Side-chain swaps in a minibinder for a PEP-CTERM protein

The target is a bacterial PEP-CTERM protein-sorting domain-containing protein.

Target sequence: MKTVLSTLALASVLVAGACDARAAQLLLNGNLDATVVIDGQPRPDDWVIDASRAISGPFTDGLSSEPWAGPAPTPVTANDQGVFFKPFQGNATDGDVTVHLYQDAAATPGIIYLFSGWAGAEANYSGLIPGSRTRTELAVEFLGPAGLIASSVLHLPAAGLGGAAGQPFGYNKYTVAGIAPAGSTTVRGRVSMINAFANPAGGGQALVVDDFELSQIPEPATTALLACGLAGLALVRRR

Starting binder sequence: MKTFEEIVNTRSADEIKDDFEHGTIQVTEPSDPDDGLIFDIEGKDGDQYHFSEEEFLELREKYIKG

Folding the sequences together gives this model.
């Protein structure tokens, strides 16, 4: 009697654990609240920051963590830090500014990955100018040992990115997906401000981002095999 | 915008695989929580697809993993 009950309890725990894998957060510091100080400025911890200007080259002041940069009511938490990107670092002397913010996780070929984040902008962000050379991207990308294999790239202004003076900056949630190709070892969640510049109109110009998630949809065959295996064990034990 | 039936009857497996692996896949959560995710795909050549979650997973299993 106790042995059969223990087997059923164990099977229930295993099935519940497998069902949770679809929603599991793969990012560290996805909400951007943990910071590290670089060159006297707070930056999101656990993320790679790759900032450059087209004439002057690499630099370190392309974005900052700020309490004011996050969304208002959703997904606000205590100590909510957002990140603002600095298009005003792009100018005629230094060239346009490009900033990539990304994190890598282990990938399994064939798996569907979902990368989401909240994004907004101040009204004069150069990426909101019609026909602007500034691009704003949310992407899930796949890498192997030889480098980039594939990308799924959502262009945020085309997807509805808007701007507003001050909070909540027109924040919306955006989600991009990709299927890991053969040879993938790494999935990358990336948000980028590309070829941005100081808007001559002045005023607030930031691109703002917060609250990222990277997740996967588990294999149906693996889930079905686990359920069938556990059901088969239960039937055998009843005899 | 192409339907699931149109794609499976008119496109090769290699064409479908190329669009799913190298296209842009935007995901929308439906207002009814009992519905699955909605997948909108734009292939490199500008072909556009609109799938339910079930349709997207079926195409992945048949043409991309298989």
């Amino acid at each position: 009697m106790k042995t059969v009950l223990s087997t059923l309890a164990l099977a229930s725990v295993l099935v519940a654990g497998a069902c949770d894998a679809r929603a599991a957060q793969l990012l560290l510091n996805g909400n951007l609240d943990a910071t590290v100080v670089i060159d006297g400025q707070p930056r999101p911890d656990d993320w790679v920051i790759d900032a450059s200007r087209a004439i002057s080259g690499p630099f370190t002041d392309g974005l900052s963590s700020e309490p004011w940069a996050g969304p208002a009511p959703t997904p606000v938490t205590a100590n909510d830090q957002g990140v603002f990107f600095k298009p005003f670092q792009g100018n005629a002397t230094d060239g346009d500014v490009t900033v990539h913010l990304y994190q890598d996780a282990a990938a399994t070929p064939g798996i569907i990955y979902l990368f989401s984040g909240w994004a907004g902008a101040e009204a004069n962000y150069s990426g909101l100018i019609p026909g602007s050379r500034t691009r704003t991207e949310l992407a899930v990308e796949f890498l192997g040992p030889a480098g980039l294999i594939a990308s799924s790239v959502l262009h945020l202004p085309a997807a509805g990115l808007g701007g507003a003076a001050g909070q909540p900056f027109g924040y919306n949630k955006y989600t991009v997906a990709g299927i890991a190709p053969a040879g993938s070892t790494t999935v990358r969640g990336r948000v980028s401000m590309i070829n941005a510049f100081a808007n001559p109109a002045g005023g607030g110009q930031a691109l703002v981002v917060d609250d990222f998630e990277l997740s996967q949809i588990p294999e149906p065959a693996t889930t079905a095999l686990l359920a069938c295996g556990l059901a088969g064990l239960a039937l055998v034990r009843r005899r | 915008m192409k339907t699931f039936e149109e794609i499976v009857n008119t496109r090769s497996a290699d064409e479908i695989k190329d669009d799913f692996e190298h296209g842009t896949i935007q995901v929308t959560e439906p207002s009814d929580p009992d519905d699955g995710l909605i997948f909108d795909i734009e292939g490199k050549d500008g072909d556009q697809y609109h799938f339910s979650e079930e349709e997207f997973l079926e195409l992945r299993e048949k043409y991309i993993k298989g």

Every structure and every verdict on binding here comes from computation, not from measurement.

1. The reference, meaning the best design so far, is at first the starting binder. Its loop residue Gly23 grazes target Ser151 and Ser152, while Thr24, in its first strand, hydrogen-bonds to the backbone of target Val153 and rests against Val153 and Leu154. Does Gly23→Asn + Thr24→Tyr reduce the binder's predicted affinity? Prediction: Yes, it reduces it sharply. The variant cannot be placed reliably on the target. Tyrosine may be too large to reproduce threonine's close fit, but either swap could be responsible.

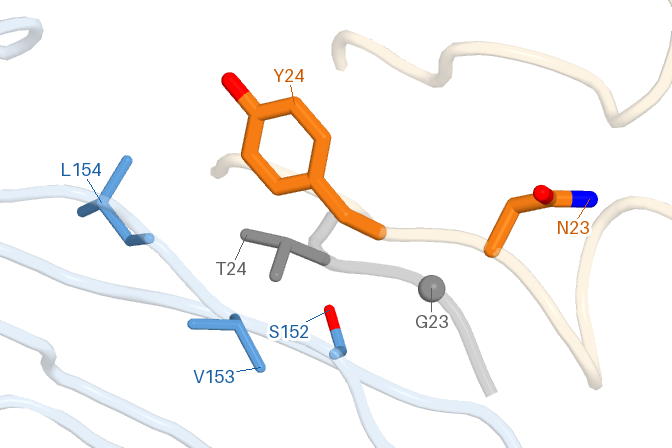
Gly23→Asn + Thr24→Tyr is shown near target Ser152, Val153 and Leu154, with old side chains gray, new ones orange and target residues blue. These views use one predicted model apiece and draw its polar contacts as dashes; a bond that most other predictions lack is treated as absent in the text.

2. Binder Val27, in the first strand, lies against target Thr175 and shares a backbone hydrogen bond with it. Does Val27→Thr bring about stronger modelled binding than the reference has? Prediction: No, binding weakens greatly. Thr27 keeps both contacts, though binder Arg60 loses its hydrogen bond to the backbone of target Gly110. Threonine has nearly the shape of valine, so the likely trouble is a hydroxyl where a nonpolar methyl group fits better.

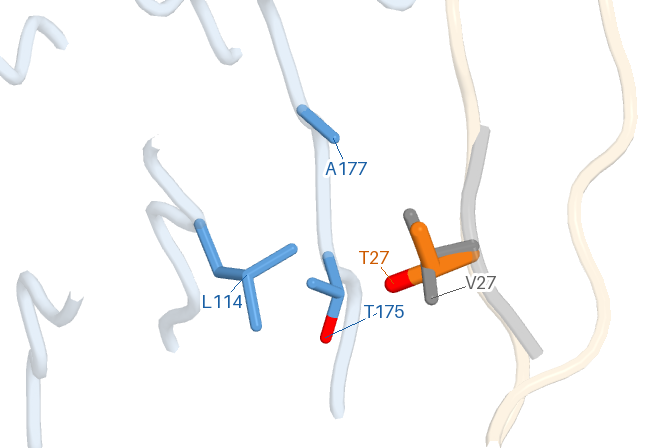
Val27→Thr is shown with target Leu114, Thr175 and Ala177.

3. In the same strand, binder Ile25 hydrogen-bonds through its backbone to target Ser152 and Ala177, and it also nestles against Ala177. Does Ile25→Phe cost us anything in predicted binding? Prediction: Yes, a great deal is lost. No dependable model of the complex emerges. A rigid aromatic ring plausibly cannot fit where the binder and target strands run so close together.

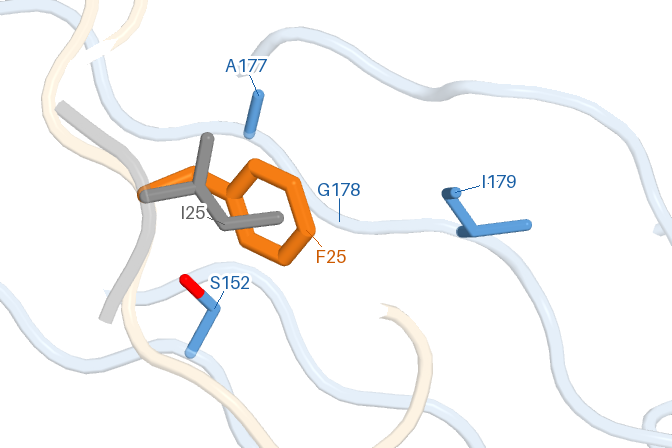
Ile25→Phe appears beside target Ser152, Ala177, Gly178 and Ile179.

4. The reference still has Ile25, with its hydrocarbon side chain against target Ala177. Would the Ile25→Asn variant be preferred for engaging the target? Prediction: No, the reference is expected to bind far better. This variant's position on the target is also uncertain. Asparagine is close to isoleucine in size but polar, which suggests that avoiding bulk is not enough and the site also needs hydrophobic character.

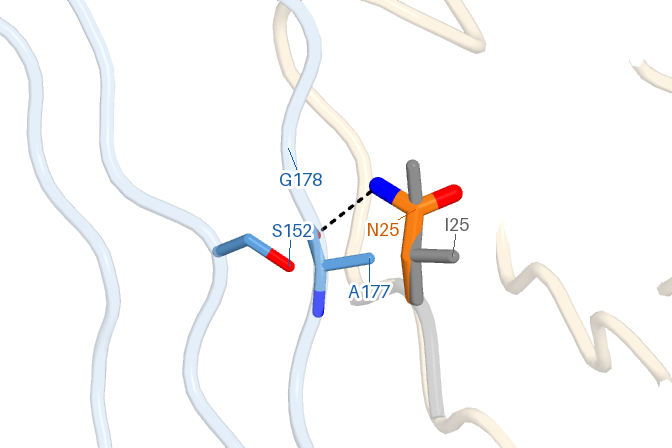
Ile25→Asn is drawn with target Ser152, Ala177 and Gly178.

5. Binder Gly23 sits just before the first strand, in faint contact with target Ser151 and Ser152. Compared with the reference, does the Gly23→Gln version have improved computed binding? Prediction: No, binding declines. The backbone of Gln23 does form a hydrogen bond to target Ser152. Glycine can adopt backbone angles that strain other residues, so any gain from that bond may be outweighed by a less comfortable loop.

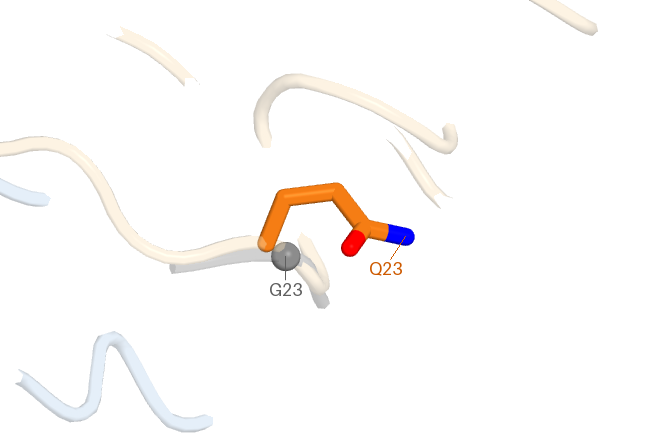
Gly23→Gln is shown with no target residue near enough to draw.

6. Glu53, in the binder's third helix, forms a salt bridge with target Arg22. Does Glu53→Pro reduce the expected affinity for the target? Prediction: Yes, it reduces it severely. The model gives no trustworthy bound arrangement. Proline removes the negative charge and also restricts the backbone, which can disturb a helix; this trial cannot separate the two effects.

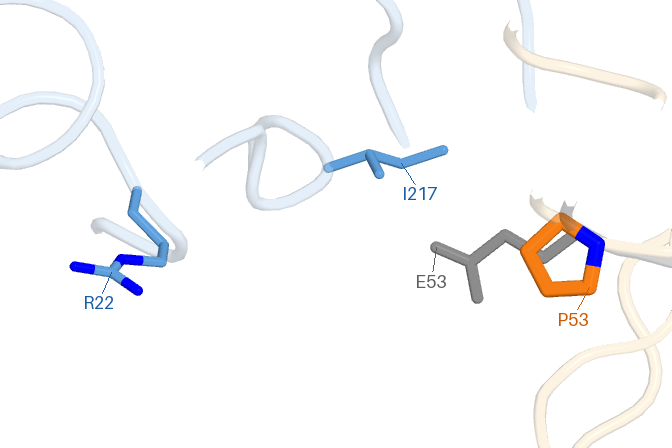
Glu53→Pro appears with target Arg22 and Ile217.

7. Back in the first strand, binder Ile25 touches target Ala177 and makes backbone hydrogen bonds to it and to Ser152. Does Ile25→Tyr bring about stronger predicted binding? Prediction: No, binding becomes much weaker. Tyr25 keeps those contacts and also reaches target Gly178, but binder Phe20 loses contact with target Ile179, and binder Thr24 with target Leu154. The ring seems to be accommodated at its neighbors' expense. Together with the phenylalanine and asparagine results, this points to a need for a nonpolar side chain of moderate size.

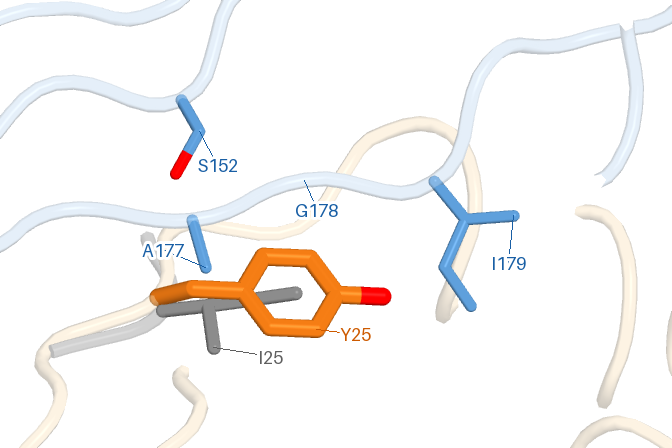
Ile25→Tyr is shown beside target Ser152, Ala177, Gly178 and Ile179.

8. Glu21, in the binder's second helix, leans on target Pro181. Does Glu21→Leu cost us anything in modelled binding? Prediction: No, it gains binding, and the variant becomes the reference. Leu21 retains the contact with Pro181 and adds one with target Ile179. Both target residues are nonpolar, so leucine probably suits them better than a carboxylate, which is costly to withdraw from water.

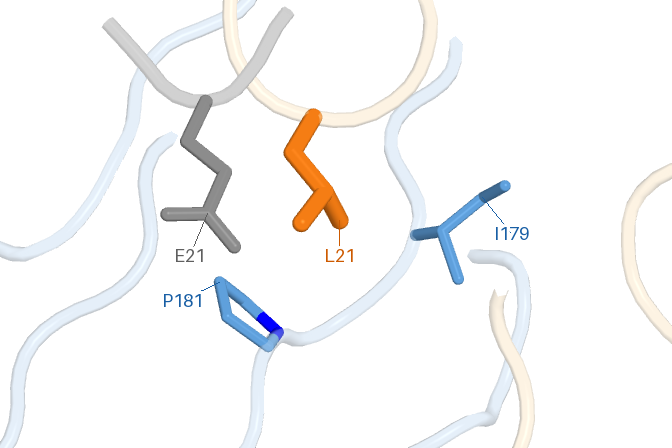
Glu21→Leu is drawn with target Ile179 and Pro181.

9. Phe51, in the binder's third strand, has no consistent contact with the target. Would the Phe51→Leu variant be preferred over the reference? Prediction: Yes, it is computed to bind better, so the swap is kept. Leu51 has no regular target partner either, and binder Lys65 loses some close contact with target Glu219. The contacts do not explain the gain; an adjustment within the binder's own fold is one possibility.

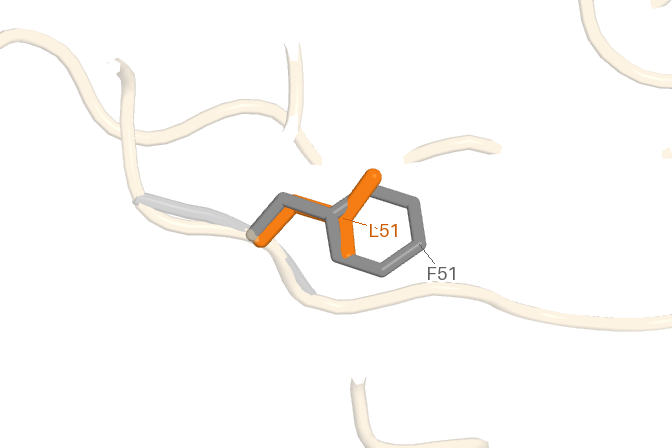
Phe51→Leu is shown without target residues, as none lies close enough.

10. The binder's loop still carries Gly23, which skims target Ser151 and Ser152. Set against the reference, does the Gly23→Ser version show improved predicted binding? Prediction: No, binding declines. Ser23 touches the same serines just as lightly. Elsewhere, binder Val27 and Phe39 gain contact with target Ala177, while binder Phe20 and Leu21 lose it with target Ile179. Even a small side chain here may alter the loop and shift the second helix, in keeping with the preference for glycine over glutamine.

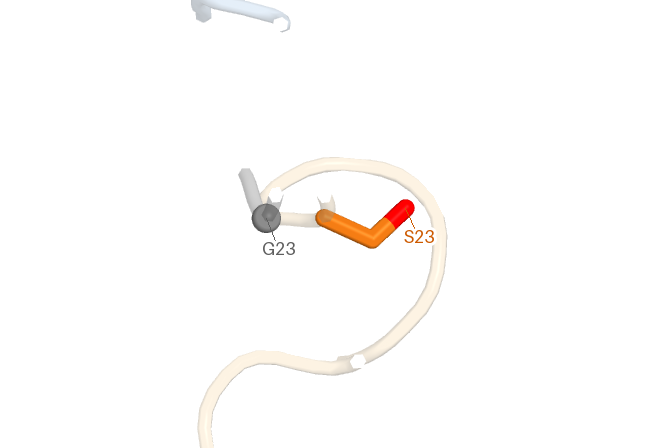
Gly23→Ser appears with no target residue within drawing range.

11. Binder His22, in the second helix, brushes target Ile149, Ala150 and Ser151. Does His22→Asn reduce the computed affinity? Prediction: No, it leaves it about as it is, and the reference keeps His22. Asn22 remains in light contact with Ala150 and Ser151. The histidine ring apparently supplies little here that a smaller polar group cannot.

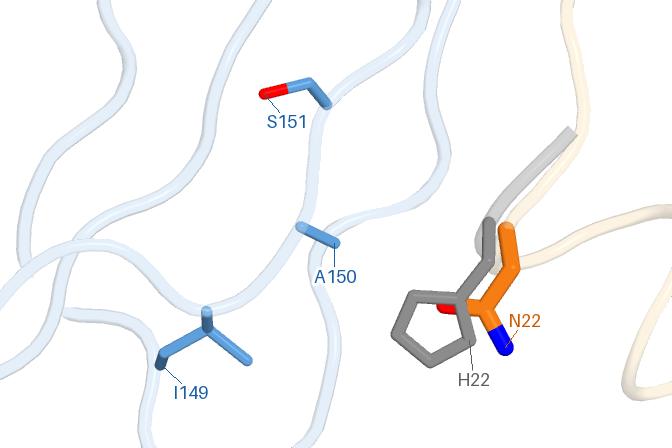
His22→Asn is shown near target Ile149, Ala150 and Ser151.

12. Phe20, in the binder's second helix, rests on target Ile179, and Lys65, in its third helix, forms a salt bridge with target Glu219. Does Phe20→Leu + Lys65→Leu bring about stronger modelled binding? Prediction: Yes, stronger binding results, and both swaps enter the reference. Leu20 still meets Ile179, while Leu65 gives up the salt bridge and settles against target Gly110. A nonpolar contact may be worth more here than a charge pair, or leucine may fit Ile179 more easily, but neither swap is tested alone.

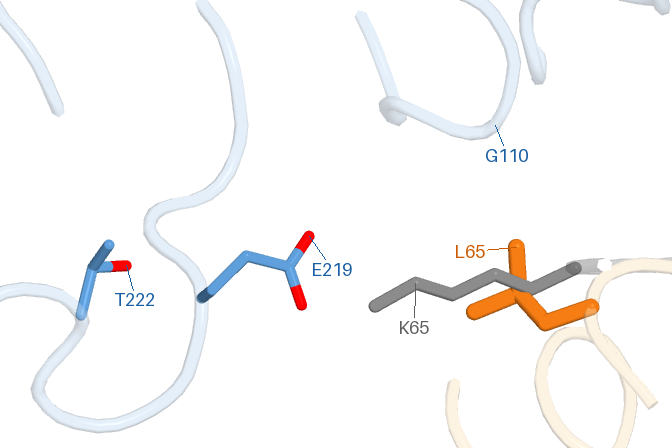
Lys65→Leu is drawn with target Gly110, Glu219 and Thr222.

13. Binder Glu29, in the loop after the first strand, makes a salt bridge with target Lys173 and a hydrogen bond with target Thr175. Does Glu29→Gln cost us anything in expected binding? Prediction: No real cost; binding holds, and the reference stays as it is. Gln29 keeps no lasting contact with the target. The glutamate's interactions probably yield little net benefit, as often happens when water competes for the same polar groups.

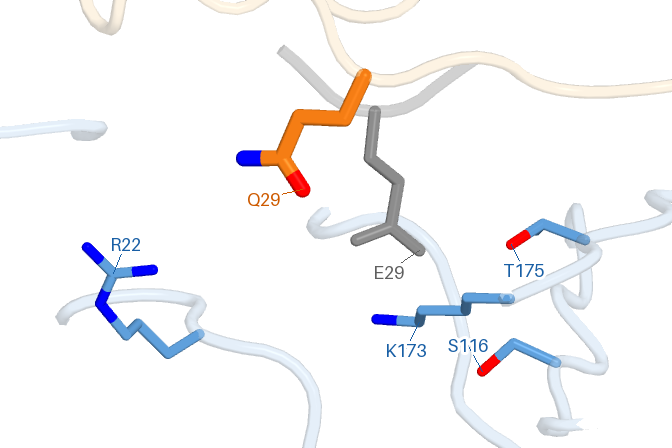
Glu29→Gln appears with target Arg22, Ser116, Lys173 and Thr175.

14. Binder Val27 pairs its backbone with target Thr175 and now touches both Thr175 and Ala177. Arg60, in the binder's third helix, lies across target Ile112 and Ile179, hydrogen-bonds to the backbone of Gly110 and forms a salt bridge with Glu219. Would the Val27→Asn + Arg60→Trp variant be preferred for engaging the target? Prediction: No, the reference binds far better in the model. The variant has no reliable placement from which to read contacts. Asparagine puts a polar group where threonine is already disfavored, and tryptophan lacks arginine's charge and flexibility, so either or both may be at fault.

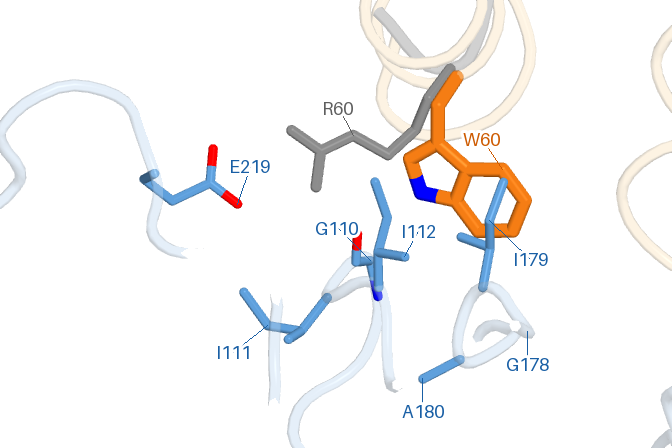
Arg60→Trp is shown with the variant overlaid on the earlier design's pose, among target residues including Gly110, Ile112, Ile179 and Glu219.

15. Asp19, in the binder's second helix, makes no sustained contact with the target. Compared with the reference, does the Asp19→Ile version have improved predicted binding? Prediction: No, binding is on a par, and the swap is not kept. Ile19 likewise finds no target partner, and binder Phe39 loses its contact with target Ala177. Added hydrophobic surface presumably offers little when it has no target surface to cover.

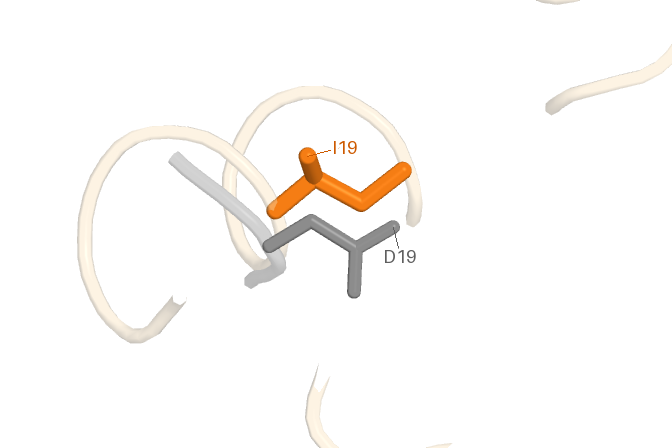
Asp19→Ile is shown with no target residue close enough to include.

16. Phe39, in the binder's second strand, sits against target Ala177 and Ile217. Does Phe39→Ser reduce the binder's modelled affinity? Prediction: Yes, it reduces it greatly. Ser39 holds on to neither residue. A short polar side chain likely leaves this hydrophobic patch uncovered, and losing the ring may also loosen the binder's own packing.

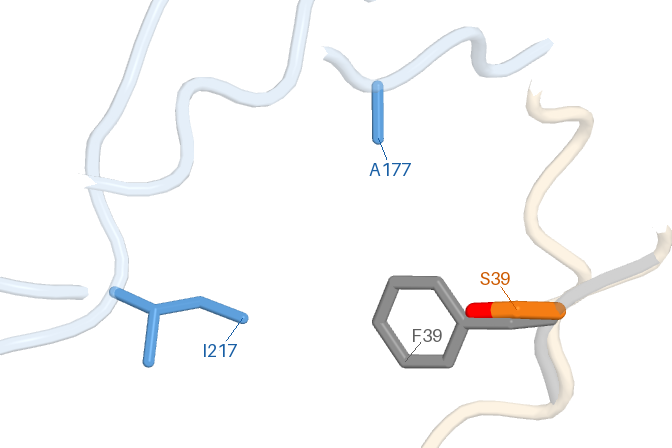
Phe39→Ser is drawn beside target Ala177 and Ile217.

17. In the current reference, binder His22 rests against target Ala150, and binder Gly23 lightly meets target Ser151 and Ser152. Does His22→Val + Gly23→Gln bring about stronger computed binding? Prediction: No, binding weakens sharply. Val22 only grazes Ser151, and Gln23 only Ser152. Binder Leu20 also parts from target Ile179, and binder Leu21 from target Pro181. Gly23→Gln alone is unfavorable in trial 5, and valine, a poor helix former, may add to the disturbance, though its share is not isolated.

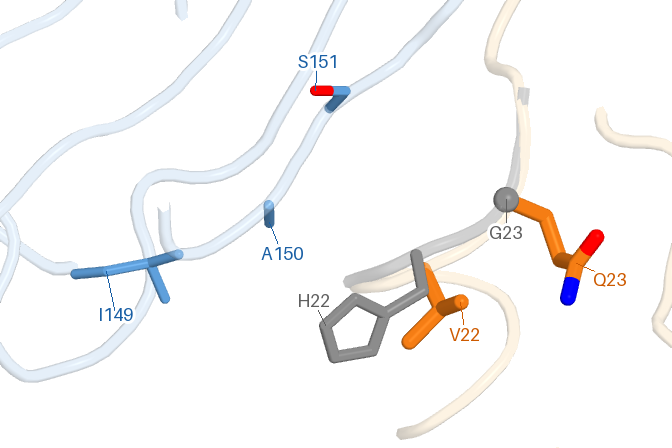
His22→Val + Gly23→Gln appears with target Ile149, Ala150 and Ser151.

The best design of the series is the reference from trial 12. It carries Phe20→Leu + Glu21→Leu + Phe51→Leu + Lys65→Leu and is predicted to bind far better than the starting binder.

Final binder sequence: MKTFEEIVNTRSADEIKDDLLHGTIQVTEPSDPDDGLIFDIEGKDGDQYHLSEEEFLELREKYILG

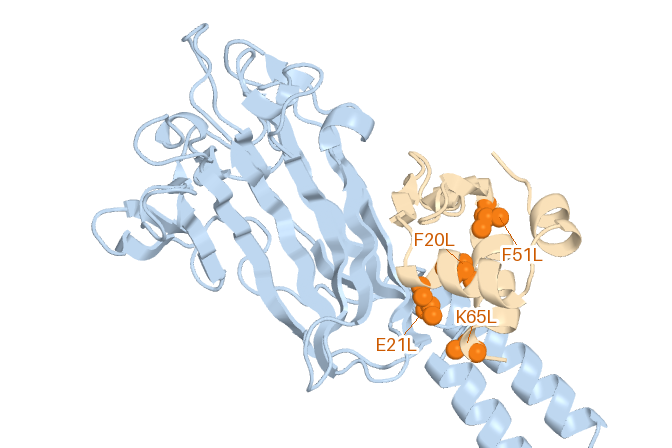
The whole final complex is shown with the target pale blue, the binder pale orange and the side chains that differ from the start as orange spheres.

The predictions favor a binder that lays a strand along the target's strands and covers the neighboring hydrophobic surface. Binder residues Thr24 to Val27 supply that strand, hydrogen-bonding to target Ser152, Val153, Thr175 and Ala177. Binder positions 25 and 27 do best with branched, nonpolar side chains, isoleucine and valine, and the loop leading in does best with Gly23. Binder Phe39 adds a large hydrophobic group against target Ala177 and Ile217.

The binder's helices gather around target Ile179, which is touched by Leu20, Leu21, Phe56, Arg60 and Ile64. Leucine is favored over glutamate at binder position 21, and the leucines at 20 and 65 are favored as a pair. Binder Leu51 helps without a steady target contact. Binder Arg60 and Glu53, which pair with target Glu219 and Arg22 respectively, are sensible to keep, although no trial isolates the value of their charges. Binder positions 19, 22 and 29 each tolerate the one swap tried there alone.

What the predictions disfavor in the binder is an aromatic ring at 25, a polar side chain at 25, 27 or 39, proline at 53, and every replacement tried for Gly23.